# Side-chain choices for a nanobody against a ribonuclease 3 domain

The surface covered by this nanobody was part helix and part strand, with exposed leucine and isoleucine side chains among charged ones. It belonged to the double-stranded RNA-binding (DRBM) domain of ribonuclease 3 from Leuconostoc mesenteroides subsp. mesenteroides.

Target sequence: DFKSRLQERLQTKGSVDIDYQTEKEEQLSDNTQLFEASVSANDKELARGTGKSIKDAEKAAARAALKILED

Starting nanobody: ELQLVESGGGLVQAGGSLTVSCAASGDVDIIYGMGWSRQAPGKERELVAEIKVYDFIHYADTVKGRFTISRDNAKNTLYLQMNSLKPEDTAMYYCAARTRTSPGGEFSHWGQGTQVTVSG

Predicted starting complex, target first:
């Protein structure tokens, strides 16, 4: 689970407030939805992701943050 | 547009120290990580050190304990302090950035490089 893994990674630096925000919601021509979410730690944006639901976009943002934090 | 400009390279004797700098200008707010890669003649480019968002820092094993990466946020300048230099540290040192727009989270912005040559 990308969200749980991100929380574990960030907590190595102590207490952390992780926040997910929906940055963009777009209805495509076939009535499907596209969401963009951001993930931040203590008000610092770490990454963004997209998905067909808010939950999928948040998971994508968490996955992207983990990738950026990889050594 | 994000621009990265390195400076501070030069010739130094083995055992010596040198600091290289990278000034960032333009769209600096989209940076998720900045770091230093190096490339010696005939070798592949390798990541030396990086400061990532939330101040996570990574060093290559070959430089741990000898090199220190730091950043002055007021000047948008990244530094690499290199101590106990060895001939094998001889390389072109490139500043690089990962940004919000980087494909796959990869380094997508690169400076021109600054040469570090360690003799002796």
């Amino acid at each position: 689970d990308f969200k749980s893994r991100l929380q574990e990674r960030l907590q190595t630096k102590g207490s952390v407030d992780i926040d997910y925000q929906t940055e963009k919601e777009e209805q495509l021509s076939d009535n499907t939805q596209l969401f963009e979410a951001s993930v931040s730690a203590n008000d610092k944006e770490l990454a963004r992701g997209t998905g067909k639901s808010i939950k999928d976009a948040e998971k994508a943002a968490a996955r992207a943050a983990l990738k950026i934090l990889e050594d | 547009e994000l621009q990265l400009v390195e400076s501070g390279g030069g010739l130094v004797q083995a055992g010596g120290s040198l600091t290289v700098s990278c000034a960032a200008s333009g769209d600096v707010d989209i940076i998720y990580g900045m770091g230093w890669s190096r490339q010696a003649p005939g070798k592949e480019r390798e990541l030396v050190a990086e400061i990532k968002v939330y101040d996570f820092i990574h060093y290559a094993d070959t430089v741990k304990g000898r090199f220190t990466i730091s950043r002055d946020n007021a000047k948008n300048t990244l530094y690499l302090q290199m101590n106990s230099l060895k001939p094998e540290d001889t390389a072109m040192y490139y500043c690089a950035a990962r940004t919000r727009t980087s494909p796959g989270g990869e380094f997508s912005h690169w400076g021109q490089g600054t040469q570090v040559t360690v003799s002796g």

All structures and binding changes here were computed, not measured. Numbering runs sequentially along each chain, without an antibody scheme. Each step made replacements in the incumbent, the best nanobody so far.

## Step 1: Lys52Glu, Phe56Leu, Gly104Arg

In CDR2, Lys52 formed a salt bridge with target Asp71 and hydrogen-bonded to the backbone of Ile68, Leu69 and Glu70, while Phe56 lay against target Arg9, Leu10, Lys13 and Leu69. Gly104 in CDR3 grazed target Lys67.

The predicted loss was large, and no reliable binding pose remained. Glutamate may have been repelled by the target's acidic C-terminus, though the replacements were not separated.

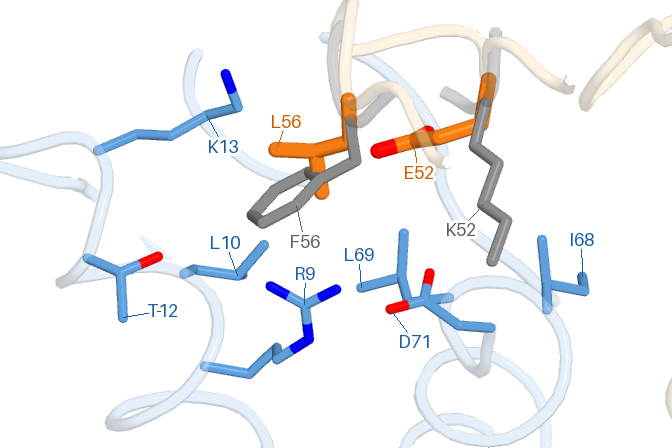
Phe56Leu and Lys52Glu overlaid on the incumbent's pose near target Leu10 and Asp71, with old side chains gray, new ones orange and target residues blue. Here and below, any dashes link polar atoms that lie close in one sampled model; a bond that most other predictions lack is treated as absent in the text.

## Step 2: Val53Ile, His58Asp, Gly105Trp

CDR2's Val53 touched target Leu46, and His58 touched target Asp71. Gly105 in CDR3 had no consistent partner.

Predicted affinity was far lower, and the nanobody could not be placed with confidence. An aspartate facing target Asp71 was one plausible cause, added bulk another.

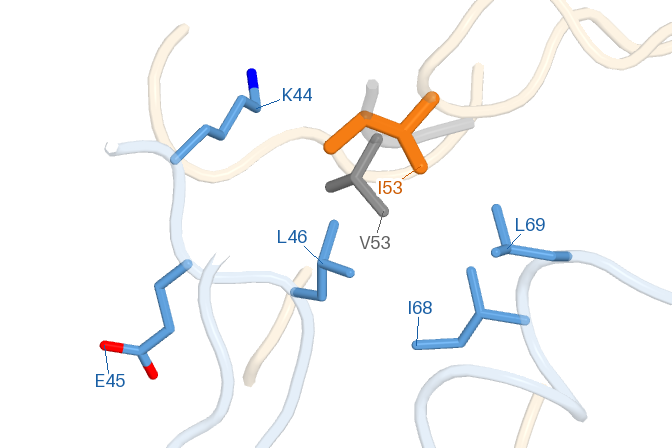
Val53Ile beside target Leu46 and Leu69.

## Step 3: Tyr32Phe, Lys52Ala, Val53Ala

Tyr32 in CDR1 hydrogen-bonded to target Glu45 and rested against Glu45, Leu46, Ala47 and Ile68. Lys52 held the target's C-terminus, and Val53 met target Leu46.

The modelled interaction became much weaker, with no dependable pose. Removing a hydroxyl, a charge and hydrophobic surface together probably cost several contacts.

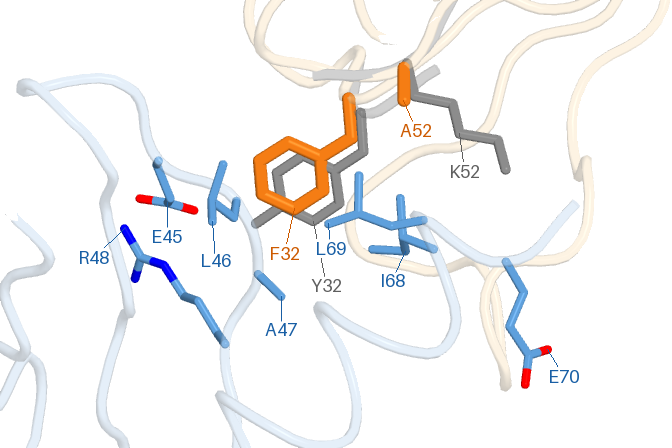
Tyr32Phe and Lys52Ala on the incumbent's pose, near target Glu45 and Glu70.

## Step 4: Tyr32Val, Arg100Asp

Both old residues engaged target Glu45, with CDR3's Arg100 forming a salt bridge. Arg100 also lay against target Arg48 despite their like charges.

The pair was predicted to be very harmful, leaving the geometry uncertain. Valine cannot supply tyrosine's hydrogen bond, and aspartate would likely repel target Glu45.

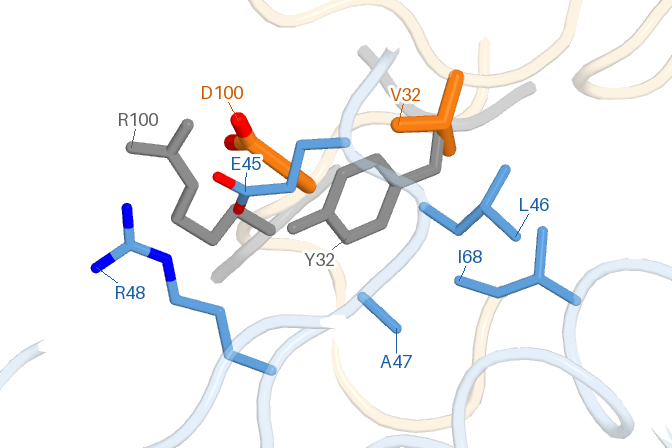
Tyr32Val and Arg100Asp near target Glu45 and Arg48.

## Step 5: Tyr54Glu, Phe56Leu, Arg100Tyr

Tyr54 in CDR2 contacted target Leu10, Lys13, Ala41 and Asn42, hydrogen-bonding to the last. Phe56 shared target Leu10 and Lys13, and Arg100 paired with target Glu45.

This variant was predicted to bind far worse and had no trustworthy pose. Losing both rings around target Leu10 may have compounded the missing salt bridge.

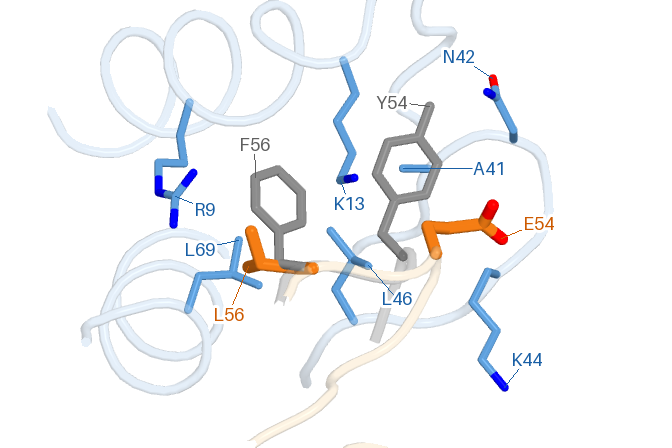
Tyr54Glu and Phe56Leu on the incumbent's pose, near target Lys13 and Asn42.

## Step 6: Phe56His, His58Asn, Arg100Gln

Phe56 reached target Leu10 and Leu69, His58 met target Asp71, and Arg100 bridged to target Glu45.

A large predicted loss followed, with the new contacts unresolved. Histidine may have been too polar for the leucines, and neutral glutamine cannot form a salt bridge.

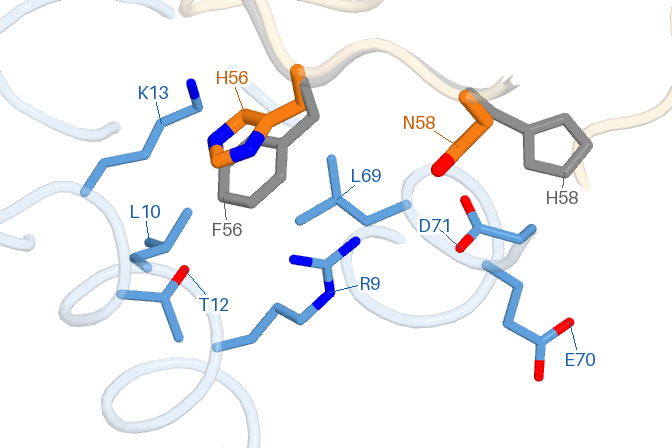
Phe56His and His58Asn on the incumbent's pose, near target Leu69 and Asp71.

## Step 7: Lys52Tyr, Val53Ile, Asp55Tyr

Lys52 paired with target Asp71, Val53 touched target Leu46, and the backbone of CDR2's Asp55 hydrogen-bonded to target Lys13.

Predicted affinity dropped steeply, and no clear pose emerged. Tyrosine was probably a poor substitute for a flexible cation among backbone carbonyls, though the other replacements may have contributed.

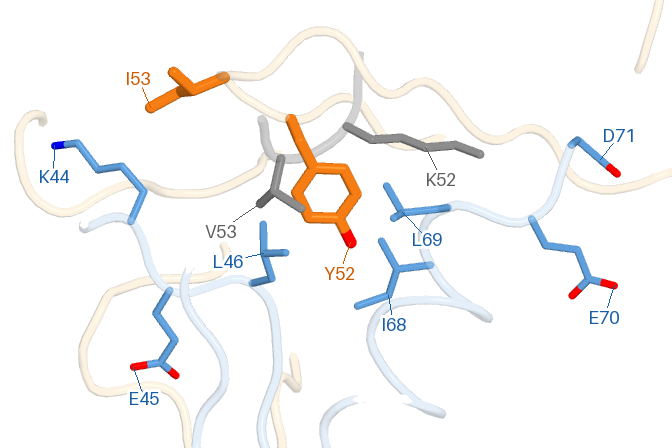
Lys52Tyr and Val53Ile near target Leu46 and Asp71.

## Step 8: Asp55Glu, Phe56Trp

Asp55 and Phe56 both contacted target Lys13, the former through its backbone.

Together the replacements were predicted to be strongly harmful, and the placement was unreliable. Charge and aromatic character were preserved, so size or shape may have been the problem.

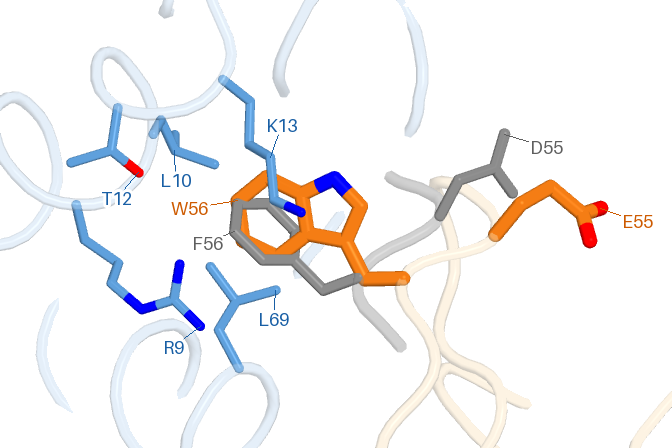
Phe56Trp and Asp55Glu near target Leu10 and Lys13.

## Step 9: Tyr32Phe, Arg100Gln

Tyr32 offered target Glu45 a hydrogen bond, and Arg100 offered it a positive charge.

The modelled interaction weakened greatly and lacked a settled pose. The target's carboxylate had presumably lost both polar partners.

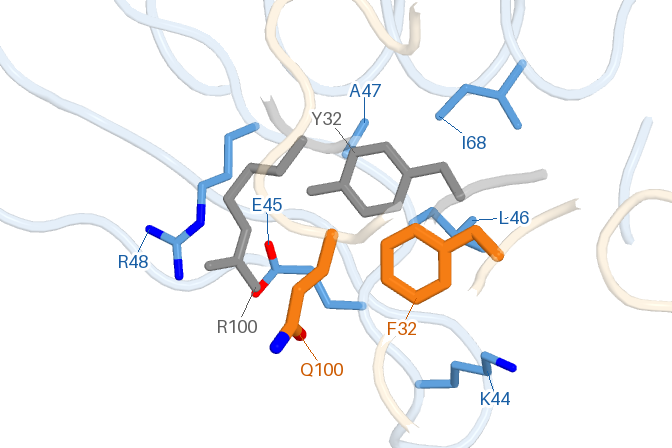
Tyr32Phe and Arg100Gln around target Glu45 and Arg48.

## Step 10: Tyr32Phe

This replacement kept the ring that lay along the target's strand and removed only the hydroxyl bonded to target Glu45.

Even alone, it gave a large predicted loss and no credible pose. That suggested the hydrogen bond mattered, and this replacement could have sufficed for the losses in steps 3 and 9. The starting design remained the incumbent.

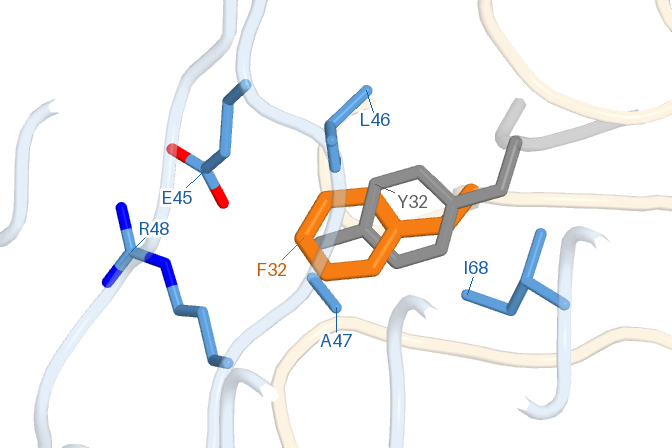
Tyr32Phe beside target Glu45 and Leu46.

## Step 11: Arg98Leu, Gly104Ala

In CDR3, Arg98 only brushed target Ile68, as Gly104 did target Lys67.

The variant was predicted to bind better and became the incumbent. Leu98 settled against target Ile68 and Ala104 against target Lys67, although Lys52 lost its salt bridge and its hydrogen bond to target Leu69. Added nonpolar contact with the helix apparently outweighed that cost, but neither replacement was tested alone.

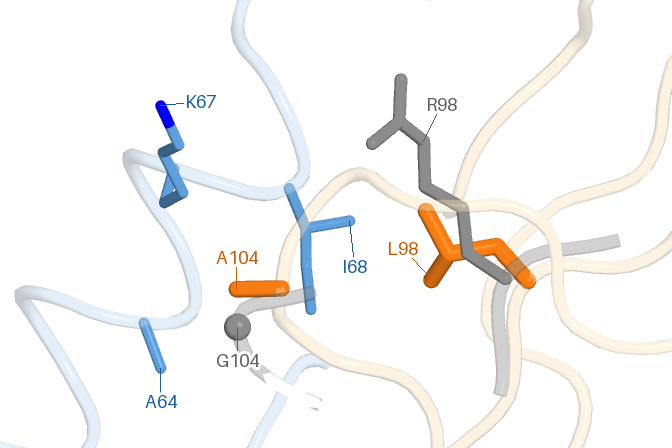
Arg98Leu and Gly104Ala near target Lys67 and Ile68.

## Step 12: His58Asn, Thr101Tyr, Gly105Tyr

His58 rested on target Asp71. In CDR3, Thr101 had no stable target contact, and Gly105 skimmed target Lys67 and Ile68.

Predicted affinity was higher, and all three replacements were carried forward. Asn58 hydrogen-bonded to target Asp71, Tyr105 covered target Ala64, Lys67 and Ile68, and Tyr101 found no lasting partner. The broader helix coverage or the new hydrogen bond could explain the gain.

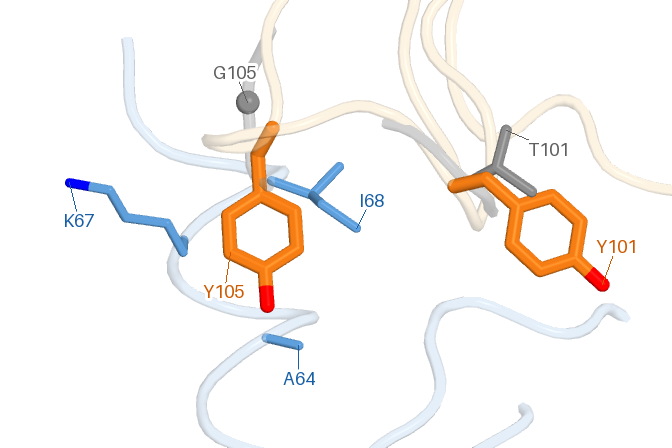
Gly105Tyr and Thr101Tyr with target Ala64, Lys67 and Ile68.

## Step 13: Leu98Trp

The incumbent's Leu98 sat against target Ile68.

Tryptophan was predicted to bind much worse, so leucine stayed. Trp98 still touched target Ile68, but Tyr105 lost contact with target Ala64, suggesting that the bulky indole disturbed the loop's fit.

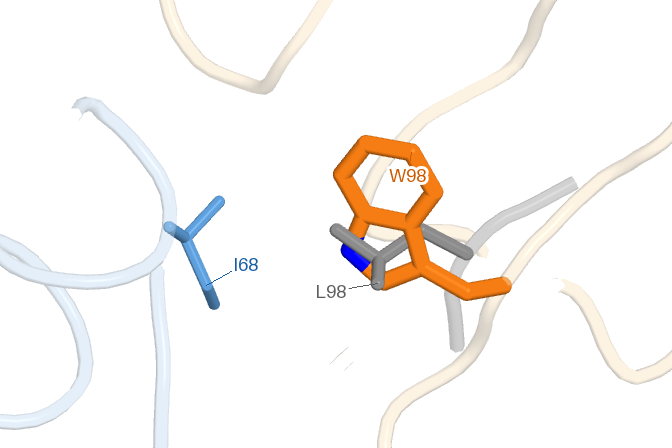
Leu98Trp beside target Ile68.

## Step 14: Gly33Val

Gly33, next to Tyr32 in CDR1, made no persistent target contact.

Valine brought a predicted gain and joined the incumbent. It touched target Ile68 only lightly. Lys52 regained its bonds to target Asp71 and the Leu69 backbone, while both Lys52 and Leu98 lost contacts with target Ile68. These mixed changes did not clearly explain the gain, which may have come from subtly repositioned loops.

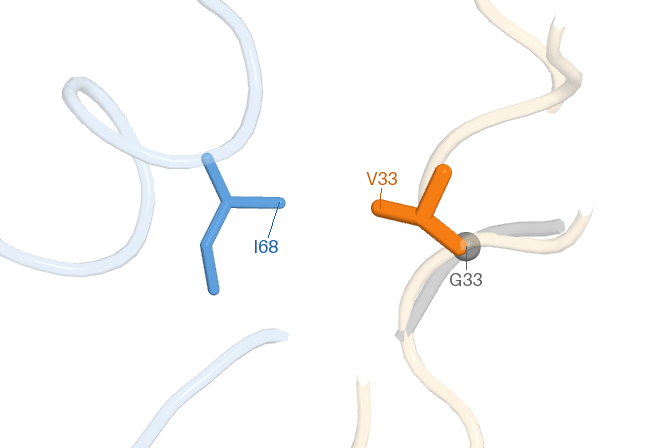
Gly33Val near target Ile68.

## Step 15: Phe56His, Arg100Asn

Phe56 still lay against target Arg9, Leu10, Lys13 and Leu69, and Arg100 still paired with target Glu45.

The modelled interaction was far weaker than the incumbent's, with no assured pose. As in step 6, a more polar ring and a lost charge were both plausible causes.

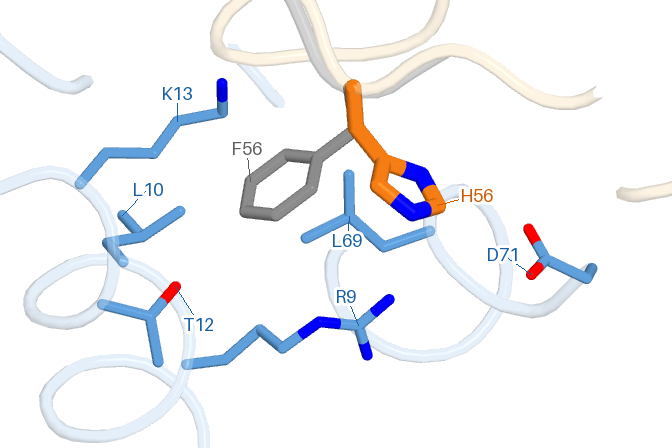
Phe56His on the incumbent's pose, near target Leu10 and Leu69.

## Step 16: Lys52Arg, Arg100Trp

Lys52 bonded to target Asp71 and the backbone of Leu69 and Glu70, while Arg100 contacted target Glu45 and Arg48.

Predicted affinity fell sharply, and the pose was indeterminate. Arginine kept the charge at position 52 but may have fitted poorly, and tryptophan could not replace the salt bridge at 100.

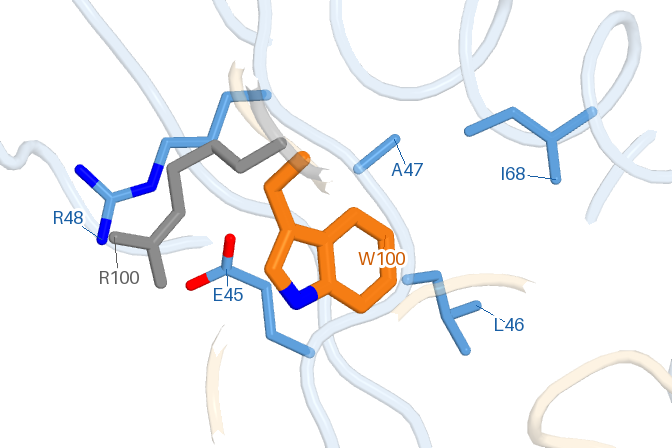
Arg100Trp on the incumbent's pose, near target Glu45 and Arg48.

## Step 17: Tyr32Trp, Arg100Tyr, Tyr105Phe

Tyr32 and Arg100 converged on target Glu45, and Tyr105 spanned target Ala64, Lys67 and Ile68.

The result was a large predicted loss without a convincing pose. Disruption around target Glu45 seemed the likeliest reason, and the separate effect of Tyr105Phe remained unknown.

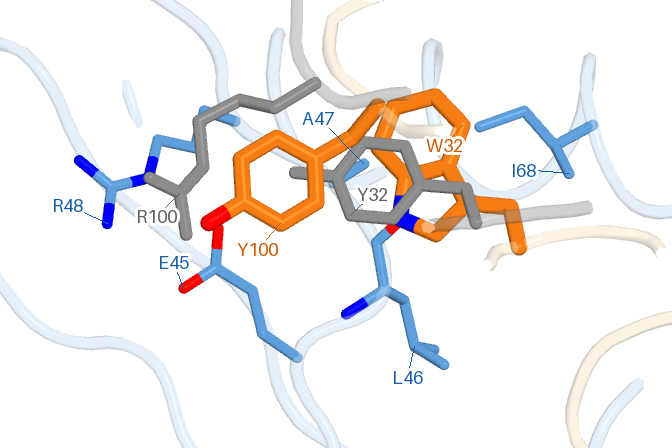
Tyr32Trp and Arg100Tyr near target Glu45 and Arg48.

## The best design and what the predictions favored

The best variant came from step 14 and was predicted to bind far better than the start. It carried Gly33Val, His58Asn, Arg98Leu, Thr101Tyr, Gly104Ala and Gly105Tyr.

Final nanobody: ELQLVESGGGLVQAGGSLTVSCAASGDVDIIYVMGWSRQAPGKERELVAEIKVYDFINYADTVKGRFTISRDNAKNTLYLQMNSLKPEDTAMYYCAALTRYSPAYEFSHWGQGTQVTVSG

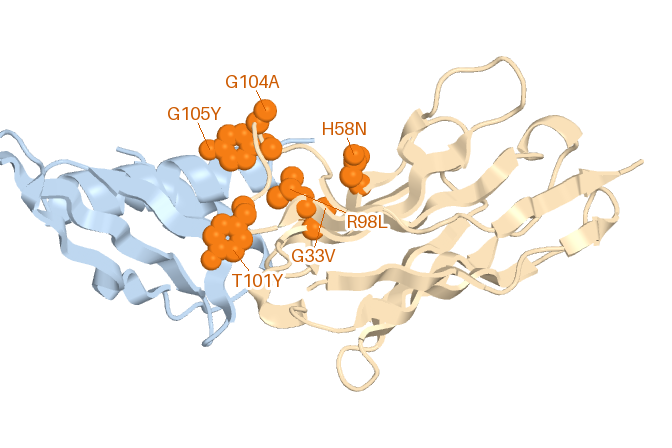
The final complex, with the target pale blue, the binder pale orange and side chains that differ from the start as orange spheres.

The predictions favored tyrosine at binder position 32, with its hydroxyl on target Glu45. They also favored keeping Arg100 by that glutamate, Lys52 at the acidic C-terminus, Val53 on target Leu46, and the rings of Tyr54 and Phe56 around target Leu10, although these were only changed in combinations.

Along the target helix bearing Ala64, Lys67 and Ile68, the preferred binder had modest nonpolar side chains at 33, 98 and 104 and a tyrosine at 105. Of these gains, only that of Val33 was isolated. Neutral Asn58 was accommodated beside target Asp71, though its hydrogen bond was absent from the final model.

The predictions argued against removing the Tyr32 hydroxyl or putting tryptophan at 98 and, less directly, against acidic residues at binder positions 52, 58 or 100, where they would face the target's own carboxylates.